# A nanobody against a Hymenobacter RelE/ParE toxin

The starting design was a 123-residue nanobody whose three CDRs lay across helices and an N-terminal strand of its target, a type II toxin-antitoxin system RelE/ParE family toxin from Hymenobacter. All structures and outcomes here came from computation, and none from an experiment.

Target: MVQVRWTSGAPEELAQVRDYARQLSPKYAEQLIERLIERTDALVNFIRLGRIVPEYGDAAVRELLDGRYRIMYEIVSEERVDIIHIHSTAKPLPDRE

Starting nanobody: QVQLQESGGGLVQAGGSLRVSCAASGRTSSAYAMAWFRQAPGKEREFLAAMDLVGDSKYGDSVRGRFTISRDYAKNSVDLQLDGLRPEDTAVYYCAAGRNWRQVLRAEGVAYWGQGTQVTVSS

The two are predicted to dock like this:
């Protein structure tokens, strides 16, 4: 069974998505956050489901797409993936470190 | 499957404080909302506090201002700080987890339960 972890930055980025969405509708914001979290459930079974993130060129760094949002994750091992970014397609990605 | 293990229960004098902790294992996603409930003898399980993945918290009316929930993403755990304890706070304290608020705010909707930890408050 694959371990799906949210790394130190991703919960904060998800909270930023929630805060922005709340300006439109508190109900929409709640539904959006639930949907984004639920999107990652498939990674428990299919760690390579997401496409390779084109900006990074690393087969271990992949993303799931959900509307304007990119759910970026890293395959740490065959039994572990880390959610590393929740990113809007309207923003440039930060440089990897 | 998520497994929940509570710890930190015990005997404490009225007016005292105690911290209970809940560690999640088996399923590693911090995506779950996590909550605390308690059950006194002869009573139904009562909602105390919950926190979701993004850090929003909710509290039950009977414990508002006395109990504080916090979450540690690295340990995949949730703690409940119990302050100003009274004999009526004596109960088994249960950790709960779910995918969303609906799965942690009411006992009937909870997806995963821990086995509970006893808190006893003496006068």
């Amino acid at each position: 069974m694959v371990q799906v972890r949210w790394t130190s930055g991703a919960p904060e980025e998800l909270a930023q998505v929630r805060d922005y969405a709340r300006q439109l509708s508190p109900k929409y914001a709640e539904q959006l956050i639930e949907r984004l979290i639920e999107r990652t459930d498939a990674l428990v079974n299919f760690i390579r489901l997401g496409r390779i993130v084109p900006e990074y060129g690393d087969a271990a760094v992949r993303e799931l797409l959900d509307g304007r949002y990119r759910i970026m994750y890293e395959i740490v091992s065959e039994e572990r993936v880390d959610i590393i970014h929740i990113h809007s397609t309207a923003k440039p990605l930060p440089d990897r470190e | 499957q998520v497994q929940l293990q509570e710890s930190g229960g015990g005997l404490v004098q009225a007016g005292g404080s105690l911290r209970v902790s809940c560690a999640a294992s088996g399923r590693t996603s911090s995506a779950y909302a996590m909550a605390w409930f308690r059950q006194a003898p002869g009573k139904e399980r009562e909602f105390l506090a919950a926190m979701d993945l993004v850090g929003d918290s909710k509290y039950g009316d009977s414990v508002r201002g006395r109990f504080t929930i916090s979450r540690d993403y690295a340990k995949n755990s949730v703690d409940l700080q119990l302050d100003g304890l009274r004999p009526e706070d004596t109960a088994v304290y249960y950790c709960a987890a779910g995918r969303n608020w609906r799965q942690v705010l009411r006992a009937e909707g909870v997806a995963y339960w821990g086995q509970g930890t006893q808190v006893t408050v003496s006068s």

Numbering is sequential along each chain and follows no antibody scheme. In CDR1, Arg27 formed a salt bridge with the toxin's Asp41, and Thr28 hydrogen-bonded to the backbone of its Val4. In CDR2, Leu53 and Val54 covered a largely hydrophobic patch around toxin Trp6, Leu14, Ala15 and Ile37, while Asp56 paired with toxin Arg18 and Arg22. From CDR3, Arg99 and Arg102 reached toxin Asp41 and Glu34, respectively.

## CDR1 and the patch around toxin Trp6

Round 1 combined Arg27→His, at the salt bridge to toxin Asp41, with Lys58→Glu, at a CDR2 position without lasting target contact. The pair was predicted to be beneficial and became the running best. His27 lay against toxin Met1, and Glu58 stayed unengaged. Nanobody Tyr32 gained packing and a hydrogen bond with toxin Trp6, while Arg102 lost its salt bridge. A better-seated CDR1 may explain the gain, though the substitutions were not separated.

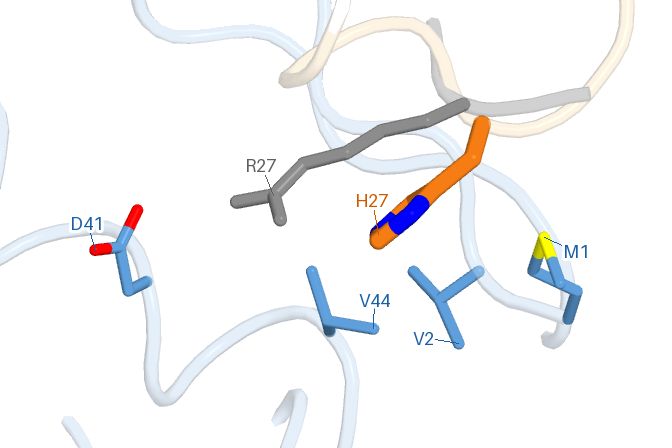
Arg27→His, with the old side chain in gray, the new one in orange, and toxin Met1, Val2, Asp41 and Val44 in blue. These views use one predicted model apiece and draw its polar contacts as dashes; the text goes by what most predictions agree on, which may be fewer bonds.

Round 2 made Tyr32→Leu and Arg99→Leu. The tyrosine had touched toxin Trp6 and Ile37, and the arginine had paired with Asp41. This was predicted to be strongly deleterious, and the nanobody could not be placed reliably. Leucine can supply neither the hydrogen bond nor the charge, so either loss may have mattered.

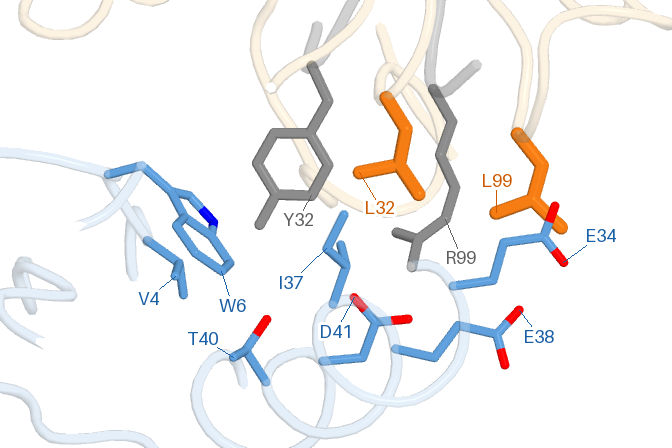
Tyr32→Leu and Arg99→Leu near toxin Trp6, Glu34, Ile37, Glu38 and Asp41.

Round 3 tried Leu53→Trp and Asp56→Trp, replacing a leucine that rested on toxin Trp6, Leu14 and Ile37 and an aspartate paired with Arg18. The predicted effect was strongly deleterious. No dependable binding mode emerged, perhaps because the indoles crowded the patch or because the salt bridge was gone.

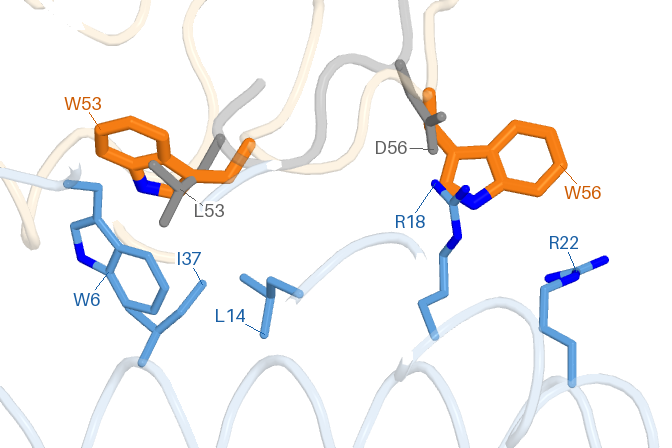
Leu53→Trp and Asp56→Trp with toxin Trp6, Leu14, Arg18, Arg22 and Ile37.

Thr28→Ile and Arg99→Gly came together in round 4. Thr28 had touched toxin Gln3 and hydrogen-bonded to the Val4 backbone, while Arg99 had paired with Asp41. The variant was predicted to be deleterious, and its placement was uncertain. Both substitutions removed polar groups that may have helped orient the loops.

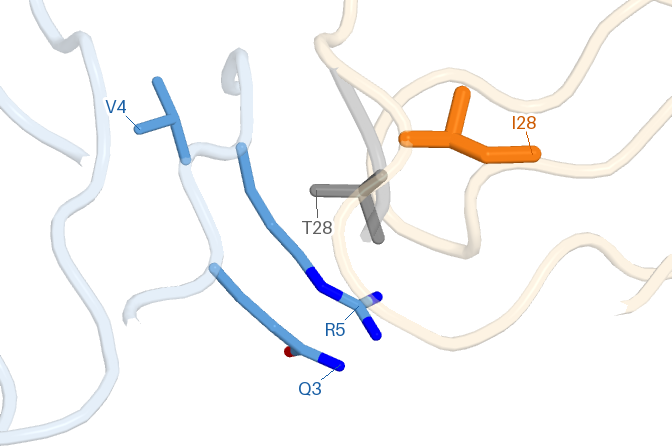
Thr28→Ile beside toxin Gln3, Val4 and Arg5.

Round 5 paired Gly26→Leu, where the glycine had only grazed toxin Met1 and Gln3, with Thr28→Arg, at the hydrogen bond to that same strand. This too was predicted to be deleterious. Without a trustworthy model of the complex, poor accommodation of long side chains beside the strand remained a guess.

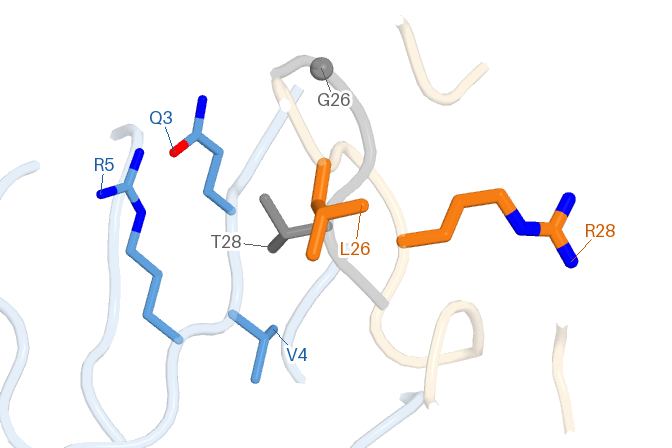
Thr28→Arg and Gly26→Leu, laid onto the earlier design's pose, beside toxin Gln3, Val4 and Arg5.

Round 6 made Leu53→Val alone, over toxin Trp6, Leu14 and Ile37. It was predicted to be deleterious and left the docking unresolved. Valine is still hydrophobic but is shorter and branches next to the backbone, so leucine's reach probably mattered.

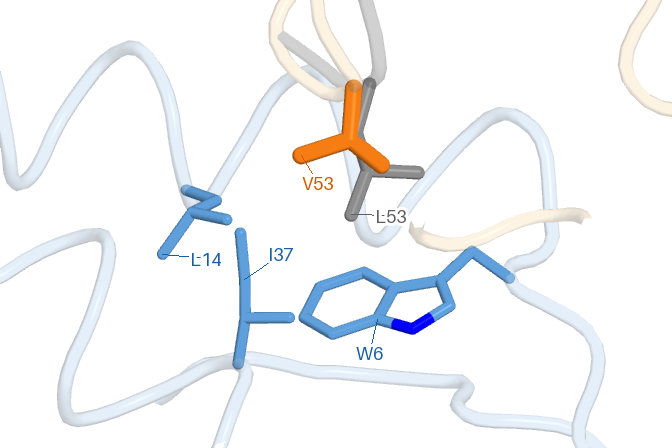
Leu53→Val over toxin Trp6, Leu14 and Ile37.

## The loop flanks and the helix bearing toxin Asp41

Round 7 introduced Asp52→Asn in CDR2 and Ala107→Pro in CDR3, where neither old residue had touched the toxin consistently. The pair was predicted to be strongly beneficial and was carried forward. The new residues made no steady contact either, but the nanobody shifted. His27 moved from toxin Met1 to Asp41, Thr28 traded its Val4 hydrogen bond for packing against toxin Trp6 and Ile37, and Tyr32 lost its hydrogen bond to Trp6. Removing a charge or stiffening a loop could have favored this seating, but the contacts did not establish a cause.

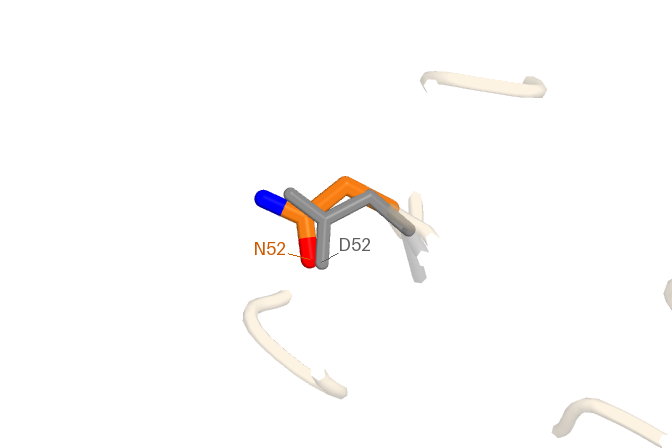
Asp52→Asn, with no toxin residue near enough to be drawn.

Round 8 applied His27→Arg and Val54→Phe to this new running best, in which the histidine lay against toxin Asp41 and Val44 and the valine against Leu14 and Ala15. The combination was predicted to be strongly deleterious. Yet Arg27 formed a salt bridge with toxin Asp41, and Phe54 additionally reached toxin Arg18 and Ile33. These richer contacts did not explain the decline.

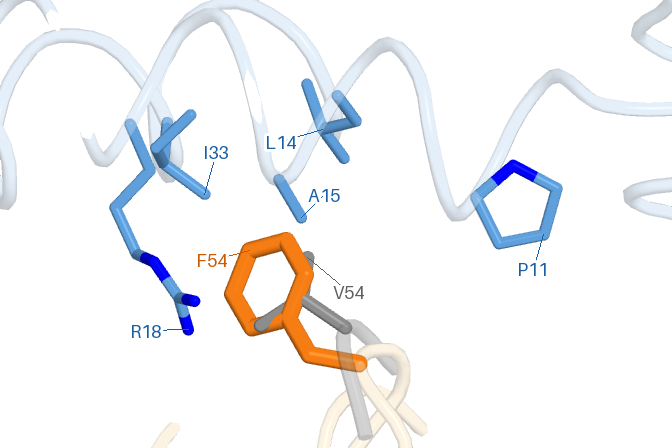
Val54→Phe among toxin Pro11, Leu14, Ala15, Arg18 and Ile33.

Round 9 isolated His27→Arg at the contact with toxin Asp41 and Val44. On its own it was predicted to be strongly deleterious, so Phe54 need not have caused the previous result. The arginine touched Asp41 but not Val44, and the backbone of nanobody Thr28 lost a hydrogen bond to Asp41. The compact imidazole probably let the loop sit closer to this helix.

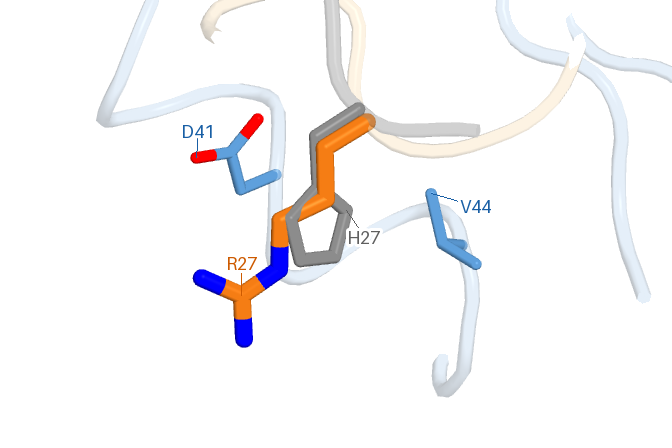
His27→Arg beside toxin Asp41 and Val44.

Round 10 changed the same contact with Asp41 and Val44 through His27→Met. The prediction was again strongly deleterious. Met27 touched toxin Met1 and Val44 and made a main-chain hydrogen bond with Val4. In the shifted pose, Asp56 and Arg99 recovered salt bridges to toxin Arg22 and Asp41, but Thr28 lost its hold on Trp6, Ile37 and Asp41. That hold was apparently worth more than its replacements.

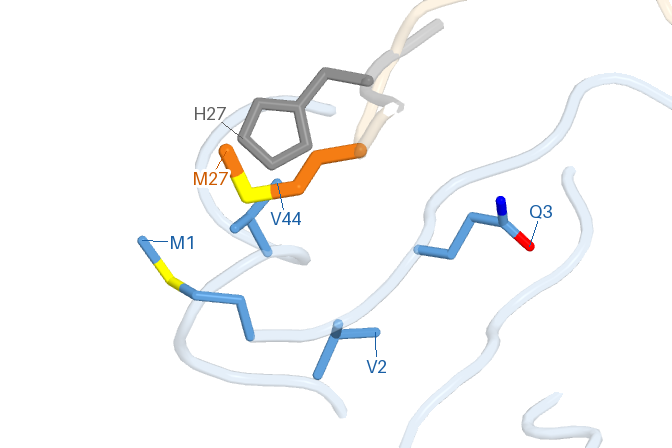
His27→Met, with the old binder laid onto the new pose, near toxin Met1, Val2, Gln3 and Val44.

Round 11 combined Ser29→Gly and Val54→Thr. The serine had touched toxin Glu38 and hydrogen-bonded to Asp41 through both backbone and side chain, while the valine had covered Leu14 and Ala15. Together they were predicted to be strongly deleterious. Gly29 merely brushed toxin Ile37, the pose moved, and Thr28 lost the same contacts as before. Thr54 kept its packing and added hydrogen bonds to toxin Arg18, which made a loosened CDR1 the likelier, though unproven, cause.

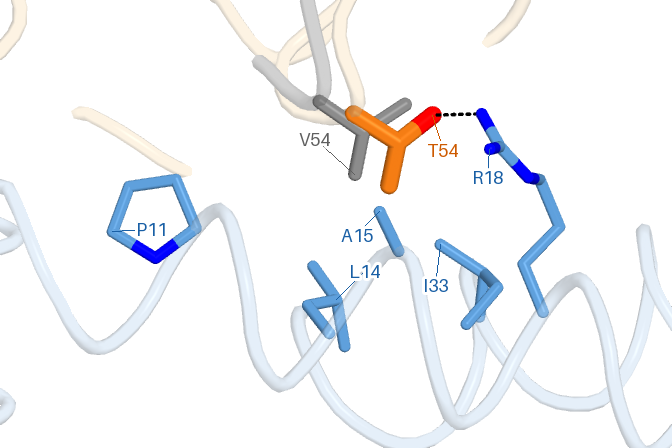
Val54→Thr among toxin Pro11, Leu14, Ala15, Arg18 and Ile33.

In round 12, Thr28→Asp replaced the residue engaging toxin Trp6, Ile37 and Asp41, and Tyr32→Ser replaced a ring lying on Ile33 and Ile37. The result was predicted to be deleterious. Asp28 found no stable partner, Ser32 retained only Ile37, and nanobody His27 came away from Asp41. A carboxylate plausibly suited this hydrophobic, acid-bordered site poorly, although the missing ring may also have counted.

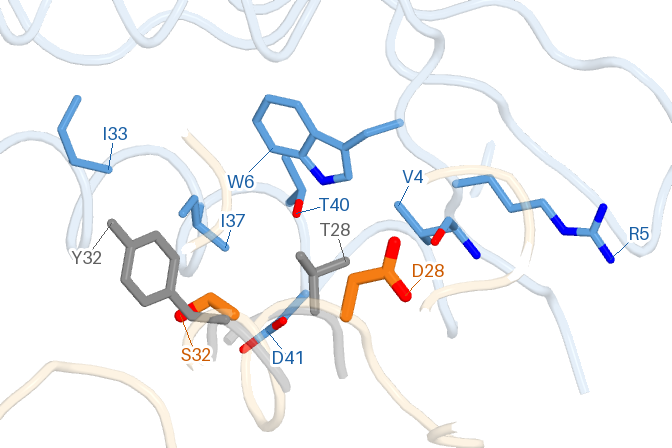
Thr28→Asp and Tyr32→Ser near toxin Trp6, Ile33, Ile37 and Asp41.

## CDR2 and the helix bearing toxin Arg18

Round 13 made Val54→Leu at the contact with toxin Leu14 and Ala15. Predicted to be beneficial, it joined the running best. Leucine kept those neighbors and extended to toxin Arg18, probably burying more of the helix surface, including the arginine's aliphatic stem.

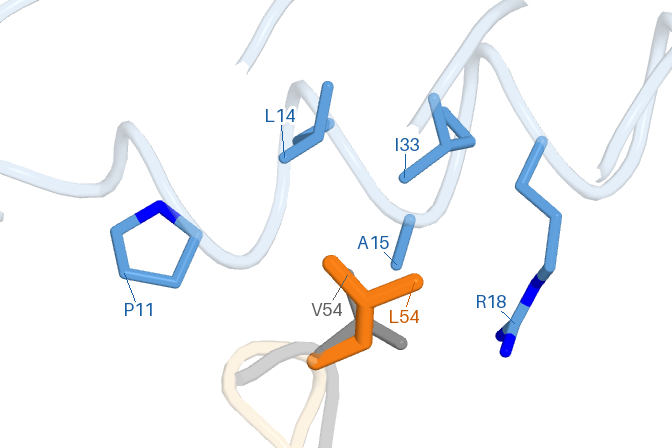
Val54→Leu among toxin Pro11, Leu14, Ala15, Arg18 and Ile33.

Round 14 tried Thr28→Ser with Leu53→Met. Both old residues had rested on toxin Trp6 and Ile37, and the threonine's backbone had bonded to Asp41. The pair was predicted to be strongly deleterious. Met53 added toxin Pro11 and Leu14, but Ser28 made only glancing contact, and nanobody His27 and Ser29 lost interactions with Asp41 as the pose shifted. Threonine's methyl group may have helped seat CDR1, or methionine may have displaced the nanobody.

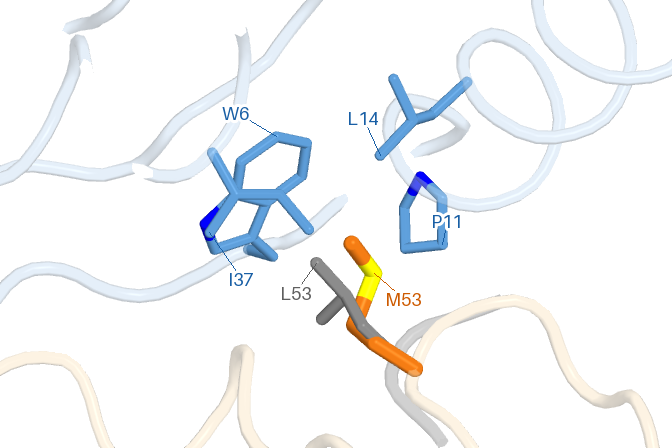
Leu53→Met with toxin Trp6, Pro11, Leu14 and Ile37.

Round 15 brought Tyr32→Phe, on toxin Ile37, and Asp56→Glu, at the salt bridge to toxin Arg18. This was predicted to be neutral, and the running best stood. Both interactions survived, suggesting that this pose needed neither the tyrosine hydroxyl nor an exact length of acidic side chain.

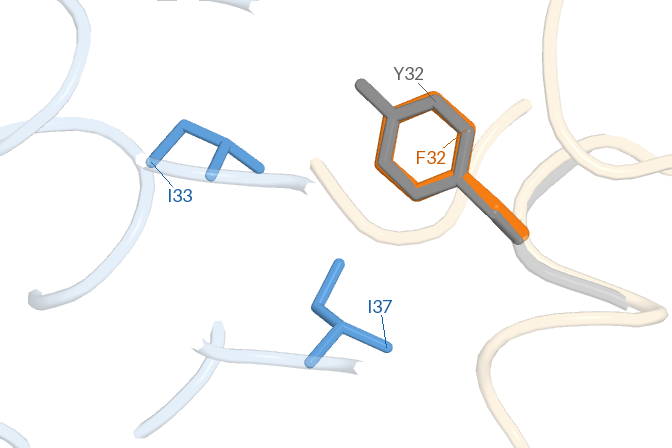
Tyr32→Phe beside toxin Ile33 and Ile37.

## CDR3 and the toxin's acidic edge

Round 16 made Arg99→Lys, where the arginine by then paired with toxin Glu34 and Glu38. The substitution was predicted to be neutral and was not kept. Lysine held no persistent contact, so these salt bridges probably contributed little, as is common for exposed ion pairs, although the retained positive charge may still have helped.

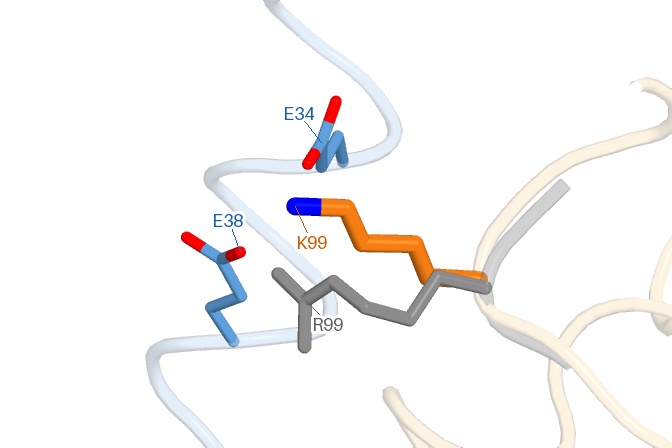
Arg99→Lys near toxin Glu34 and Glu38.

Round 17 combined His27→Arg, at toxin Asp41 and Val44, with Gln103→Ser, at a CDR3 position lacking a steady partner. The variant was predicted to be deleterious. Ser103 remained unengaged, and Arg27 again touched Asp41 without Val44, consistent with the poorer fit inferred for arginine alone.

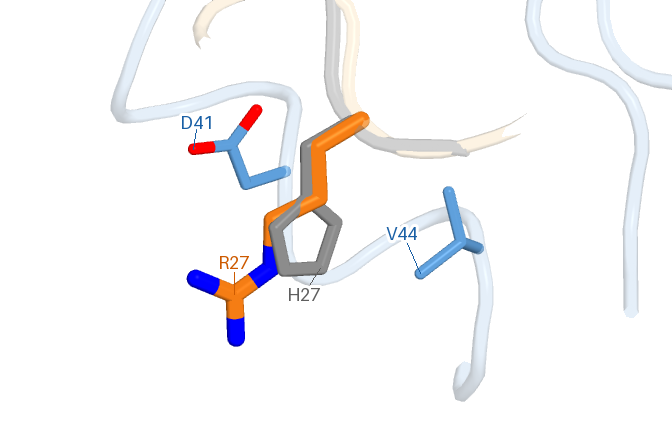
His27→Arg with toxin Asp41 and Val44.

## The whole interface

The overall best was the design from round 13, carrying Arg27→His, Asp52→Asn, Val54→Leu, Lys58→Glu and Ala107→Pro. Together these were predicted to be strongly beneficial relative to the start, and the interface was modelled with confidence.

Final nanobody: QVQLQESGGGLVQAGGSLRVSCAASGHTSSAYAMAWFRQAPGKEREFLAAMNLLGDSEYGDSVRGRFTISRDYAKNSVDLQLDGLRPEDTAVYYCAAGRNWRQVLRPEGVAYWGQGTQVTVSS

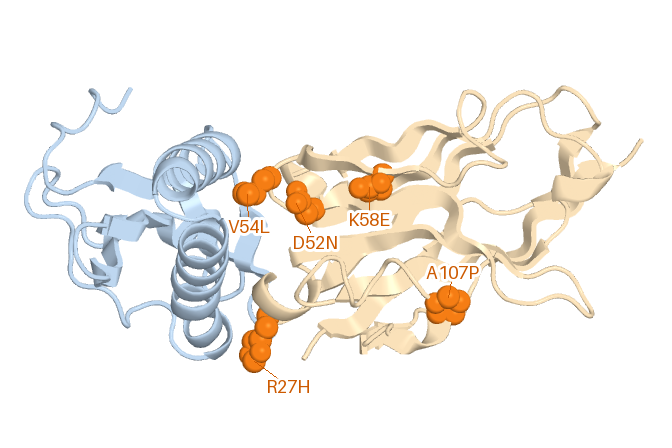
The final complex, with the toxin in pale blue, the nanobody in pale orange and side chains that differ from the start as orange spheres.

The predictions favored a CDR1 seated against the helix bearing toxin Asp41. That meant a compact histidine at position 27 against Asp41 and Val44, a threonine at 28 against Trp6 and Ile37, and a hydrogen-bonding serine at 29, although positions 28 and 29 were never changed alone. Asn52 and Pro107, as a pair, supported this seating without steady contacts of their own.

In CDR2, the predictions favored leucine over valine at both 53 and 54, covering the hydrophobic surface from toxin Trp6 and Ile37 to Leu14 and Ala15. Either acid served at 56 opposite toxin Arg18, as did tyrosine or phenylalanine at 32 and arginine or lysine at 99. Framework Tyr73 and Ala74 also touched the toxin but went untested.

The predictions disfavored arginine or methionine at 27 and valine at 53, along with every combination that replaced Thr28 or Ser29 or put tryptophans into CDR2. Extra salt bridges and broader packing elsewhere did not rescue variants in which CDR1 lost its modelled grip around Asp41.